# Designing a minibinder against a tick secreted protein, substitution by substitution

## The starting design and how it sits

The target is a putative secreted protein from the tick *Amblyomma triste*. Every pose and verdict below is a structure prediction model's opinion of the interface, not a laboratory measurement.

Target sequence: MIFTLLTCLCVIATAAGEDTDGDLDWSVLDIHSMVNVRETLVVHQRTHSTKTQYHCQSAKRVDQSAAQVERKDKSETYLYTLRARNDTTEEHKYVQGNVKVTIEKYGKYQNKTRATYKDSKEITFQIYLWKKDDSNSCFVTFVDKSNGRQGCELISTVSTKDKDHQDCKDFFDQHCLGERVTLYQEGCQYN

The binder is a 64-residue minibinder.

Starting design: QPETLMEFFIRRWKRRRARFPGYVEPIIPNPKSILLVFPGDPNAAPPDPDDEADEARIRELEEQ

The predicted pose of the binder on its target:
């Protein structure tokens, strides 16, 4: 009977520096983390366009080939269906429209991303991702408009719409200025 | 002292709110429009004498 005592091997692992400074990084995030989400995105609250009678705001990416756009060095384009409930009347009917969203690279190394779209009234929206969770289920965006207005949006996936999303909510509450409108309400129906 | 783009956007946001205290978005009267983000905003922000400097600062911050 042979008992072999194994000496504890101390392996000195030089941990490759993981890119953990993102939790303390006050720069913008890669917006692909949100754009790659294929399920419906629910806007819970925002600090712009706050005088609204349209609630239950959502956005969903429509299937289209991004390969046509990825051959370009600076941008790629996706079609989104924006949907909201019209609460100006007792009918509470849902309305929708499509927007073309372009992902732009910027910065010295062209490694930073933002989204942009233009409405039919010539207003350009630039959208920056300021916060997300680890599972890409909640987001805080900053919206900069060509008309000089700006604001944040607090967003979740539809599958997680009833979760607390405390990290995204705390960031939104701490950094997003101005009046808020709550768009996610009891009775909202999402596709 | 390196300012980030996000810190600049917050600083500009605070300045605009202080400079234009009556800045309130209108109620959009068109009931069929989901485009509360899309219609031309008749309440565009007042012209800001710092807009050109802000654009230059944004370009500078984006190049970092």
């Amino acid at each position: 009977m042979i008992f072999t005592l194994l000496t504890c091997l101390c392996v000195i692992a030089t941990a490759a520096g993981e890119d953990t400074d993102g939790d303390l990084d006050w720069s913008v995030l890669d917006i692909h983390s949100m754009v790659n989400v294929r399920e419906t995105l629910v806007v819970h609250q925002r600090t712009h366009s706050t005088k609204t009678q349209y609630h239950c705001q959502s956005a969903k990416r429509v299937d289209q080939s991004a390969a046509q756009v990825e051959r370009k060095d600076k941008s790629e384009t996706y079609l989104y269906t924006l949907r909201a409930r019209n609460d100006t009347t007792e009918e509470h009917k849902y309305v929708q429209g499509n927007v073309k969203v372009t992902i732009e690279k910027y910065g010295k190394y062209q490694n930073k991303t933002r989204a942009t779209y233009k409405d039919s009234k010539e207003i350009t929206f630039q959208i920056y991702l300021w916060k997300k969770d680890d599972s890409n289920s909640c987001f805080v965006t900053f919206v900069d408009k060509s008309n000089g207005r700006q604001g944040c949006e607090l967003i979740s996936t539809v599958s997680t719409k009833d979760k607390d999303h405390q990290d995204c909510k705390d960031f939104f509450d701490q950094h997003c200025l101005g009046e808020r409108v709550t768009l996610y309400q009891e009775g909202c129906q999402y596709n | 002292q390196p300012e980030t783009l996000m810190e600049f956007f917050i600083r500009r946001w605070k300045r605009r709110r202080a400079r234009f205290p009556g800045y309130v978005e209108p109620i959009i009267p068109n009931p069929k429009s989901i485009l509360l983000v899309f219609p031309g905003d008749p309440n565009a922000a007042p012209p800001d004498p710092d807009d050109e400097a802000d654009e230059a600062r944004i370009r500078e911050l984006e190049e970092q």

Its first helix carries much of the contact. Binder residues Leu5, Met6, Phe9, Ile10 and Trp13 lie against a largely aromatic target surface that includes Tyr106, Tyr128, Trp130 and Phe142, while Arg12 forms a salt bridge with the target's Asp144. In the second helix, Ile34, Val37 and Phe38 meet target residues Leu82, Gly97, Tyr117 and Phe125. Near the C-terminus, Glu62 pairs with the target's Arg114. Each design below is compared with the parent, the best design up to that point.

## p.Ile10Arg and p.Pro39Tyr

This design changes one residue in each of the first two helices. It is expected to be a much weaker binder, so the parent stays. In the parent, Ile10 packs against the target's Trp130, and Pro39 only grazes Asp119. With both substitutions the model finds no placement it trusts, leaving no new contacts to read. Putting a charge where a greasy side chain met Trp130 may be the problem, but the pair is not separated.

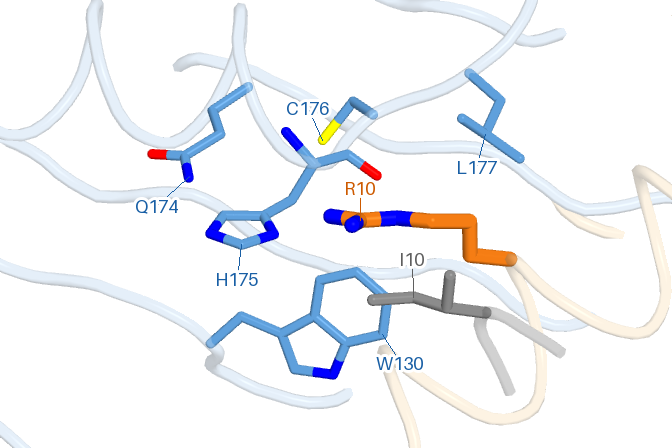
p.Ile10Arg, with the new side chain orange, the old one gray and target residues such as Trp130 and Leu177 blue, the variant being laid onto the earlier design's pose. Only one of the repeated predictions is pictured each time, with dashes for its possible hydrogen bonds; only those that persist from model to model count as bonds in the text.

## p.Val24Asp and p.Ala44Gly

Both substitutions fall in loops. The design comes out level with the parent, which is kept. Val24 makes only slight contact with the target's Lys51 and Arg149; Asp24 instead rests on Gly178. Ala44 packs on Asn147, whereas Gly44 forms a backbone hydrogen bond to Arg149. The whole pose shifts: Met6 gains Val28 and Phe142, while Phe9 loses Trp130 and Tyr23 its hydrogen bond to Arg149. The gains and losses plausibly offset each other.

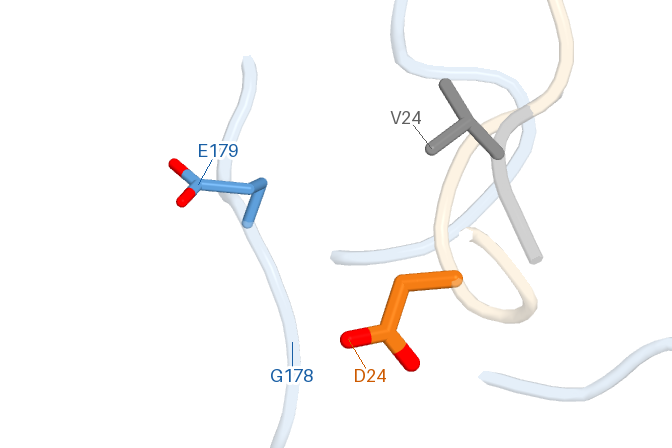
p.Val24Asp beside target residues Gly178 and Glu179, with the old binder laid onto the new pose.

## p.Val37Ile

This single substitution is in the second helix. The prediction barely distinguishes it from the parent, which remains in place. Val37 packs on the target's Tyr117 and Phe125; Ile37 packs on Tyr54 and Val95. Isoleucine is only slightly larger and just as greasy, so it probably trades one set of hydrophobic neighbors for another of similar worth.

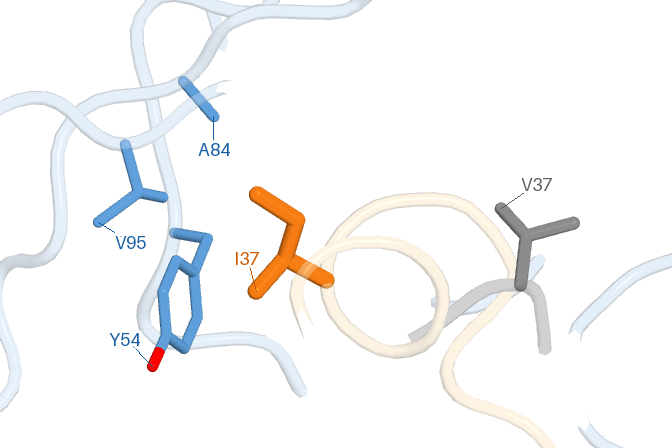
p.Val37Ile near target residues Tyr54, Ala84 and Val95, with the old binder laid onto the new pose.

## p.Pro31Tyr and p.Glu62Trp

Here a loop residue and a third-helix residue both become large aromatics. The design falls far behind in the prediction, and the parent is retained. Pro31 lightly touches the target's Tyr54. Glu62 packs on Tyr106, forms a salt bridge with Arg114 and shares a backbone-to-backbone hydrogen bond with Gly107. The model cannot place the variant with confidence. The added bulk may be hard to accommodate, though at which position is unknown.

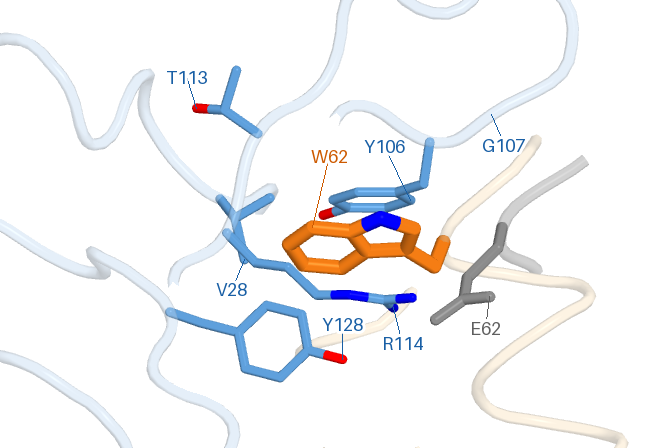
p.Glu62Trp near target residues Tyr106, Gly107 and Arg114, with the variant laid onto the earlier design's pose.

## p.Val37Ile and p.Gln64Arg

The second-helix substitution returns, now with one at the C-terminal end. This design comes out ahead in the prediction, so both substitutions are carried forward. Ile37 now packs on the target's Leu82 and Tyr117. Arg64 keeps the backbone hydrogen bond to Lys112 that Gln64 had, and its side chain shows no new contact. At the start of the first helix, Leu5 and Met6 gain backbone hydrogen bonds to Asp25 and Ser27, while Leu5 loses Tyr106. Since p.Val37Ile alone changed little, Arg64 seems to matter, alone or in combination, but the contacts do not show how.

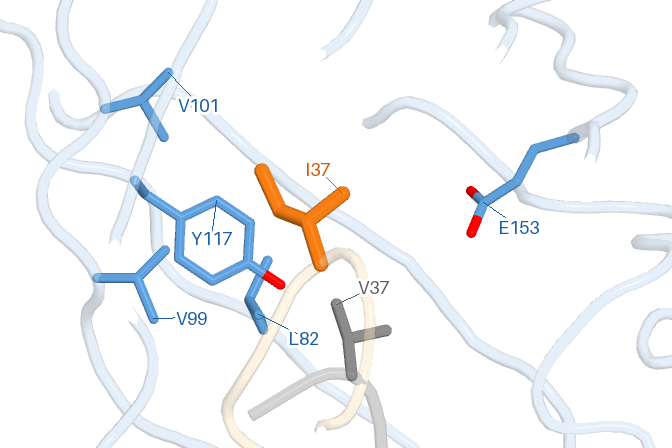
p.Val37Ile, in the design that also carries p.Gln64Arg, near target residues Leu82 and Tyr117, with the old binder laid onto the new pose.

## p.Pro39Phe

One residue changes, at the end of the second helix. The design is expected to be a much stronger binder and becomes the parent. Pro39 only brushes the target's Arg46, Ser49, Tyr117 and Phe125. Phe39 packs on His48, Tyr117, Phe125, Ile127 and Val143, and its backbone hydrogen-bonds to Ser49 and Lys145. The pose shifts too, and Leu5 regains Tyr106. The likely reason is that a large aromatic side chain suits this mostly greasy patch.

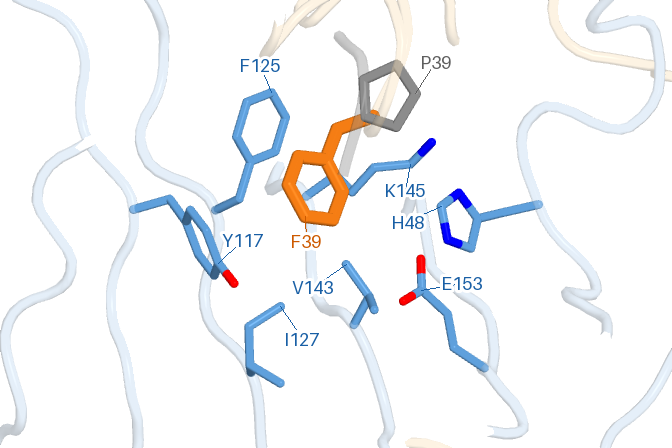
p.Pro39Phe among target residues His48, Tyr117, Phe125, Ile127 and Val143.

## p.Phe9Asn and p.Arg16Gln

Both substitutions are in the first helix. The predicted standing hardly moves, and the parent is kept. Phe9 packs on the target's Tyr128, Phe142 and Asp144; Asn9 keeps only Phe142. Arg16 packs on Gly148, while Gln16 hydrogen-bonds to Gln150. Elsewhere, Arg12 loses its hydrogen bond to Gln150, and Glu25 its salt bridge with Arg149. Why so many losses cost so little is not clear from the contacts.

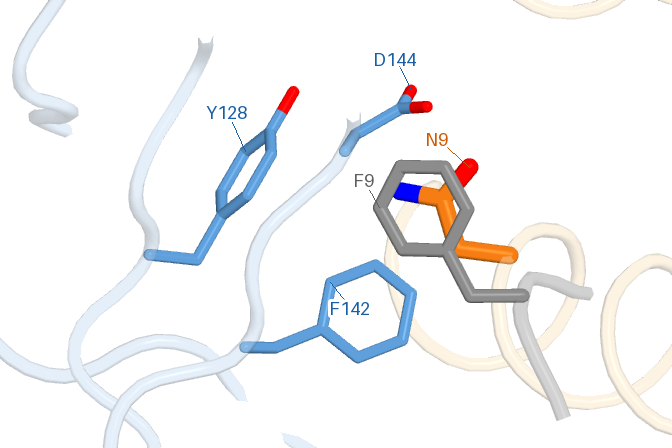
p.Phe9Asn near target residues Tyr128, Phe142 and Asp144.

## p.Arg17Leu and p.Glu62Leu

Two charged residues, one in the first helix and one in the third, become leucine. The result is a stronger binder by prediction, and both substitutions are kept. Arg17 packs on the target's Leu177; Leu17 touches Leu177 and Gly178. Leu62 gives up the salt bridge with Arg114 but still packs on that residue and Tyr106, and keeps the backbone bond with Gly107. Greasy side chains may simply suit Leu177 and Tyr106 better, although the two contributions cannot be divided.

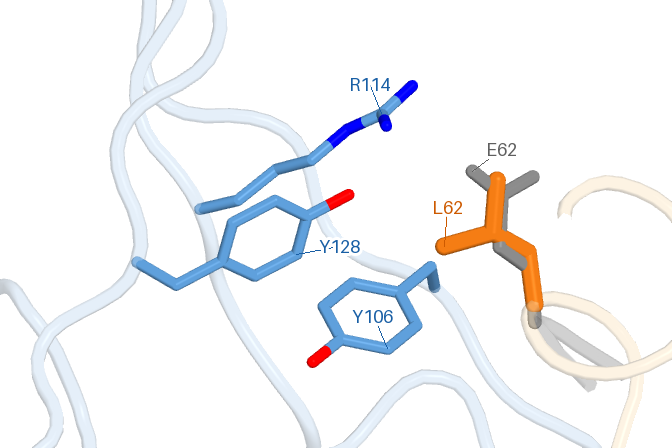
p.Glu62Leu near target residues Tyr106, Arg114 and Tyr128.

## p.Trp13Phe and p.Arg64Ser

A first-helix aromatic shrinks, and the C-terminal arginine becomes serine. The design drops far behind the parent, which stands. Trp13 packs on the target's Trp130, Phe142, Gln150, Gly151, Cys152, Cys176 and Leu177; Phe13 retains only Gln150 and Leu177. Ser64 keeps the backbone bond with Lys108 but loses the one to Lys112. The smaller ring probably covers too little, though Ser64 may share the blame.

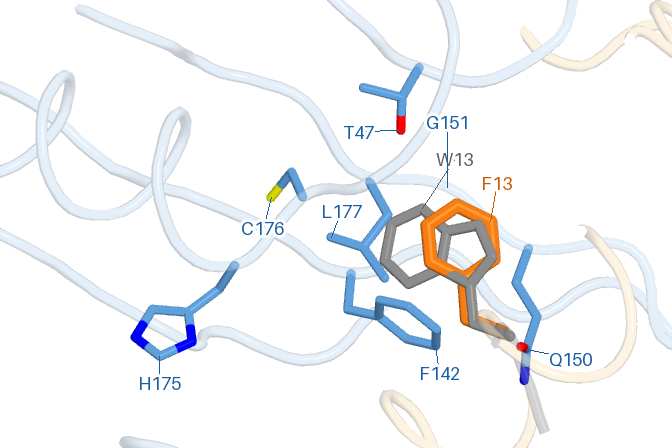
p.Trp13Phe near target residues Phe142, Gln150, Gly151, Cys176 and Leu177.

## p.Arg16Phe and p.Ile58Phe

Phenylalanine enters the first and third helices. This design is predicted to bind far more weakly, and the parent is unchanged. The Arg16 side chain hydrogen-bonds to the backbone of the target's Gly148, and Ile58 has only a marginal contact with Asp144. The variant's pose is too uncertain to interpret. Phenylalanine cannot replace the polar bond at position 16, which may contribute, but Phe58 could equally be responsible.

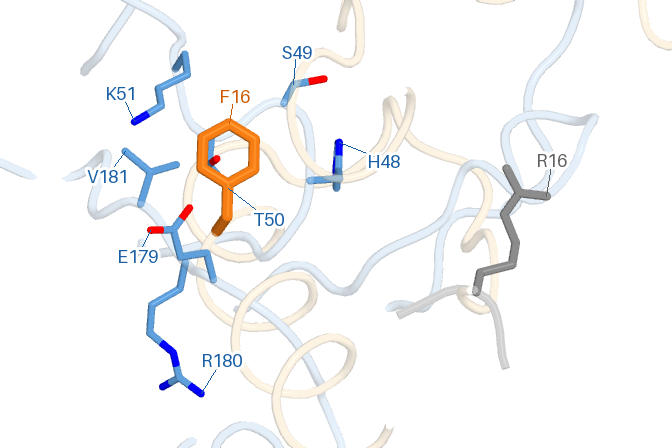
p.Arg16Phe, with target residues His48, Lys51 and Glu179 among those drawn and the variant laid onto the earlier design's pose.

## p.Arg16Gln

The first-helix glutamine is now tested alone. It makes essentially no difference to the prediction, so Arg16 remains in the parent. Gln16 gives up the bond to the target's Gly148, packs on Arg149 and hydrogen-bonds to Gln150. Phe9 loses Trp130 and Glu25 its salt bridge with Arg149, while Ser33 gains a hydrogen bond to Asp119. A neutral polar side chain apparently serves about as well as a charged one here.

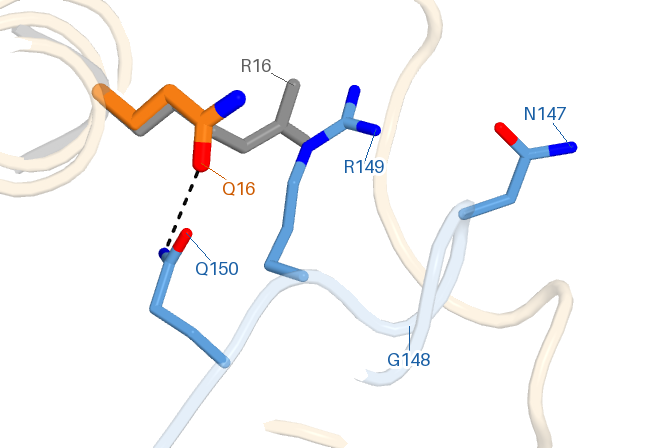
p.Arg16Gln near target residues Gly148, Arg149 and Gln150.

## p.Thr4His

This substitution sits just before the first helix. It comes out far behind in the prediction, and the parent holds. Thr4 packs on the target's Asp25, whereas His4 packs on and hydrogen-bonds to Asp23. Meanwhile Arg12 loses its hydrogen bond to Gln150, and Arg64 its backbone bond to Lys112. Those losses may contribute, but the contacts do not readily explain so large a drop.

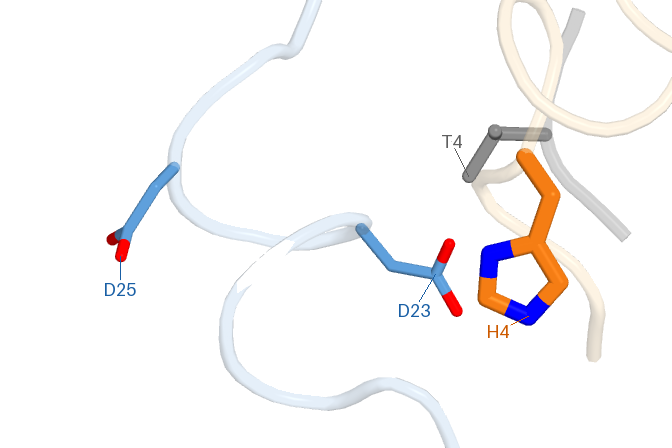
p.Thr4His near target residues Asp23 and Asp25.

## p.Met6Gln and p.Lys14Met

Two more first-helix residues change. The design ranks alongside the parent, which is not replaced. Met6 packs on the target's Ser27, Trp130, Phe171 and His175; Gln6 holds Ser27 and Trp130, adds Val28 and loses the other two. Lys14 packs on Leu177, which Met14 scarcely reaches. Glutamine is similar in size to methionine, which may be why position 6 tolerates it.

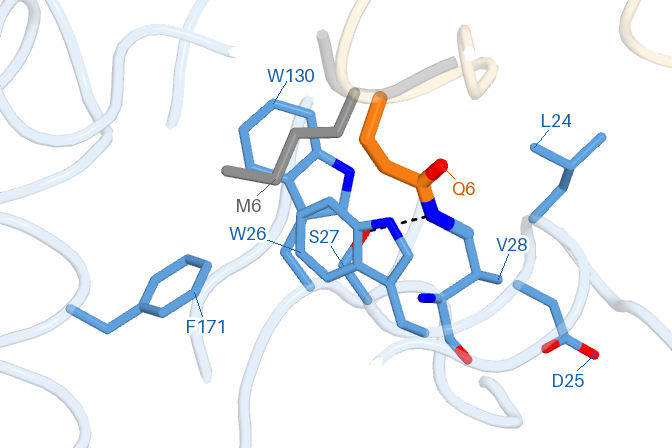
p.Met6Gln near target residues Ser27, Val28, Trp130 and Phe171.

## p.Leu5Tyr and p.Trp13Leu

Again both substitutions lie in the first helix. The design is expected to be a far weaker binder, leaving the parent in place. Leu5 packs on the target's Tyr106 and Tyr128, and Trp13 makes the broad contact described earlier. No reliable pose emerges for the pair. Leucine is smaller than tryptophan and has no aromatic ring, a plausible cause, but Tyr5 cannot be ruled out.

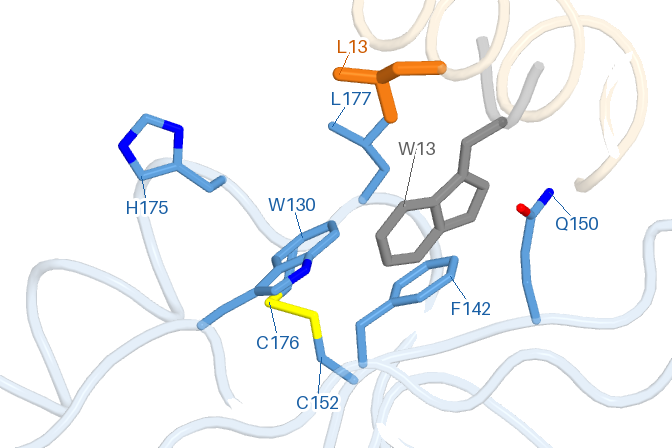
p.Trp13Leu near target residues Trp130, Phe142, Gln150 and Leu177, with the variant laid onto the earlier design's pose.

## p.Phe9Asp and p.Gly40Arg

A first-helix aromatic turns acidic, and a loop glycine becomes arginine. The prediction puts this design well behind, and the parent survives. Phe9 packs on the target's Tyr128, Trp130, Phe142 and Asp144; Gly40 just reaches Ser49. The model offers no dependable pose. A negative charge facing aromatics and the acidic Asp144 is a likely liability, though Arg40 may also contribute.

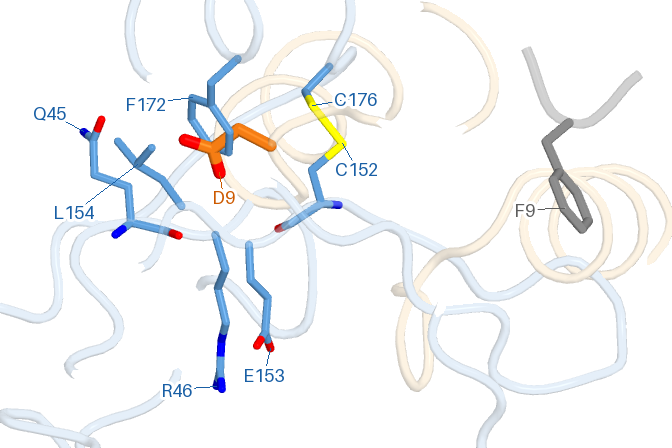
p.Phe9Asp, with target residues Arg46, Cys152 and Glu153 among those drawn and the variant laid onto the earlier design's pose.

## The best design

The overall best carries p.Arg17Leu, p.Val37Ile, p.Pro39Phe, p.Glu62Leu and p.Gln64Arg, and is predicted to be a far stronger binder than the starting design.

Final design: QPETLMEFFIRRWKRRLARFPGYVEPIIPNPKSILLIFFGDPNAAPPDPDDEADEARIRELLER

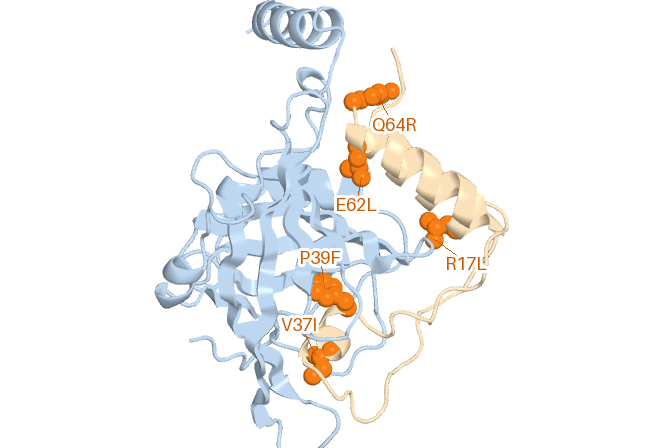
The whole final complex, with the target pale blue, the binder pale orange, and the side chains that differ from the start (Leu17, Ile37, Phe39, Leu62 and Arg64) shown as orange spheres.

## What this target wants from a binder

The predictions favor a greasy, partly aromatic first helix against the target's Tyr106, Tyr128, Trp130 and Phe142. Position 13 appears to need tryptophan's full size: both smaller replacements fell far behind, though each had a partner. Position 9 suits phenylalanine and tolerates asparagine, but aspartate looks risky. Position 10 is probably best left greasy, and position 6 accepts methionine or glutamine.

The clearest single lesson is at position 39, where phenylalanine fills out the contact with Tyr117, Phe125, Ile127 and Val143. Tyrosine there was tried only beside p.Ile10Arg, so it remains unjudged. Leucine at positions 17 and 62 is favored as a pair, while tryptophan at 62 is doubtful.

Polar contacts belong around the edges. Position 16 works with arginine or glutamine, and Arg12 and Glu25 pair with the target's oppositely charged Asp144, Lys145 and Arg149. Arginine at 64 seems helpful for reasons the contacts do not reveal. The predictions advise against histidine at position 4, and against placing charge or extra bulk in the greasy contacts without testing each substitution alone.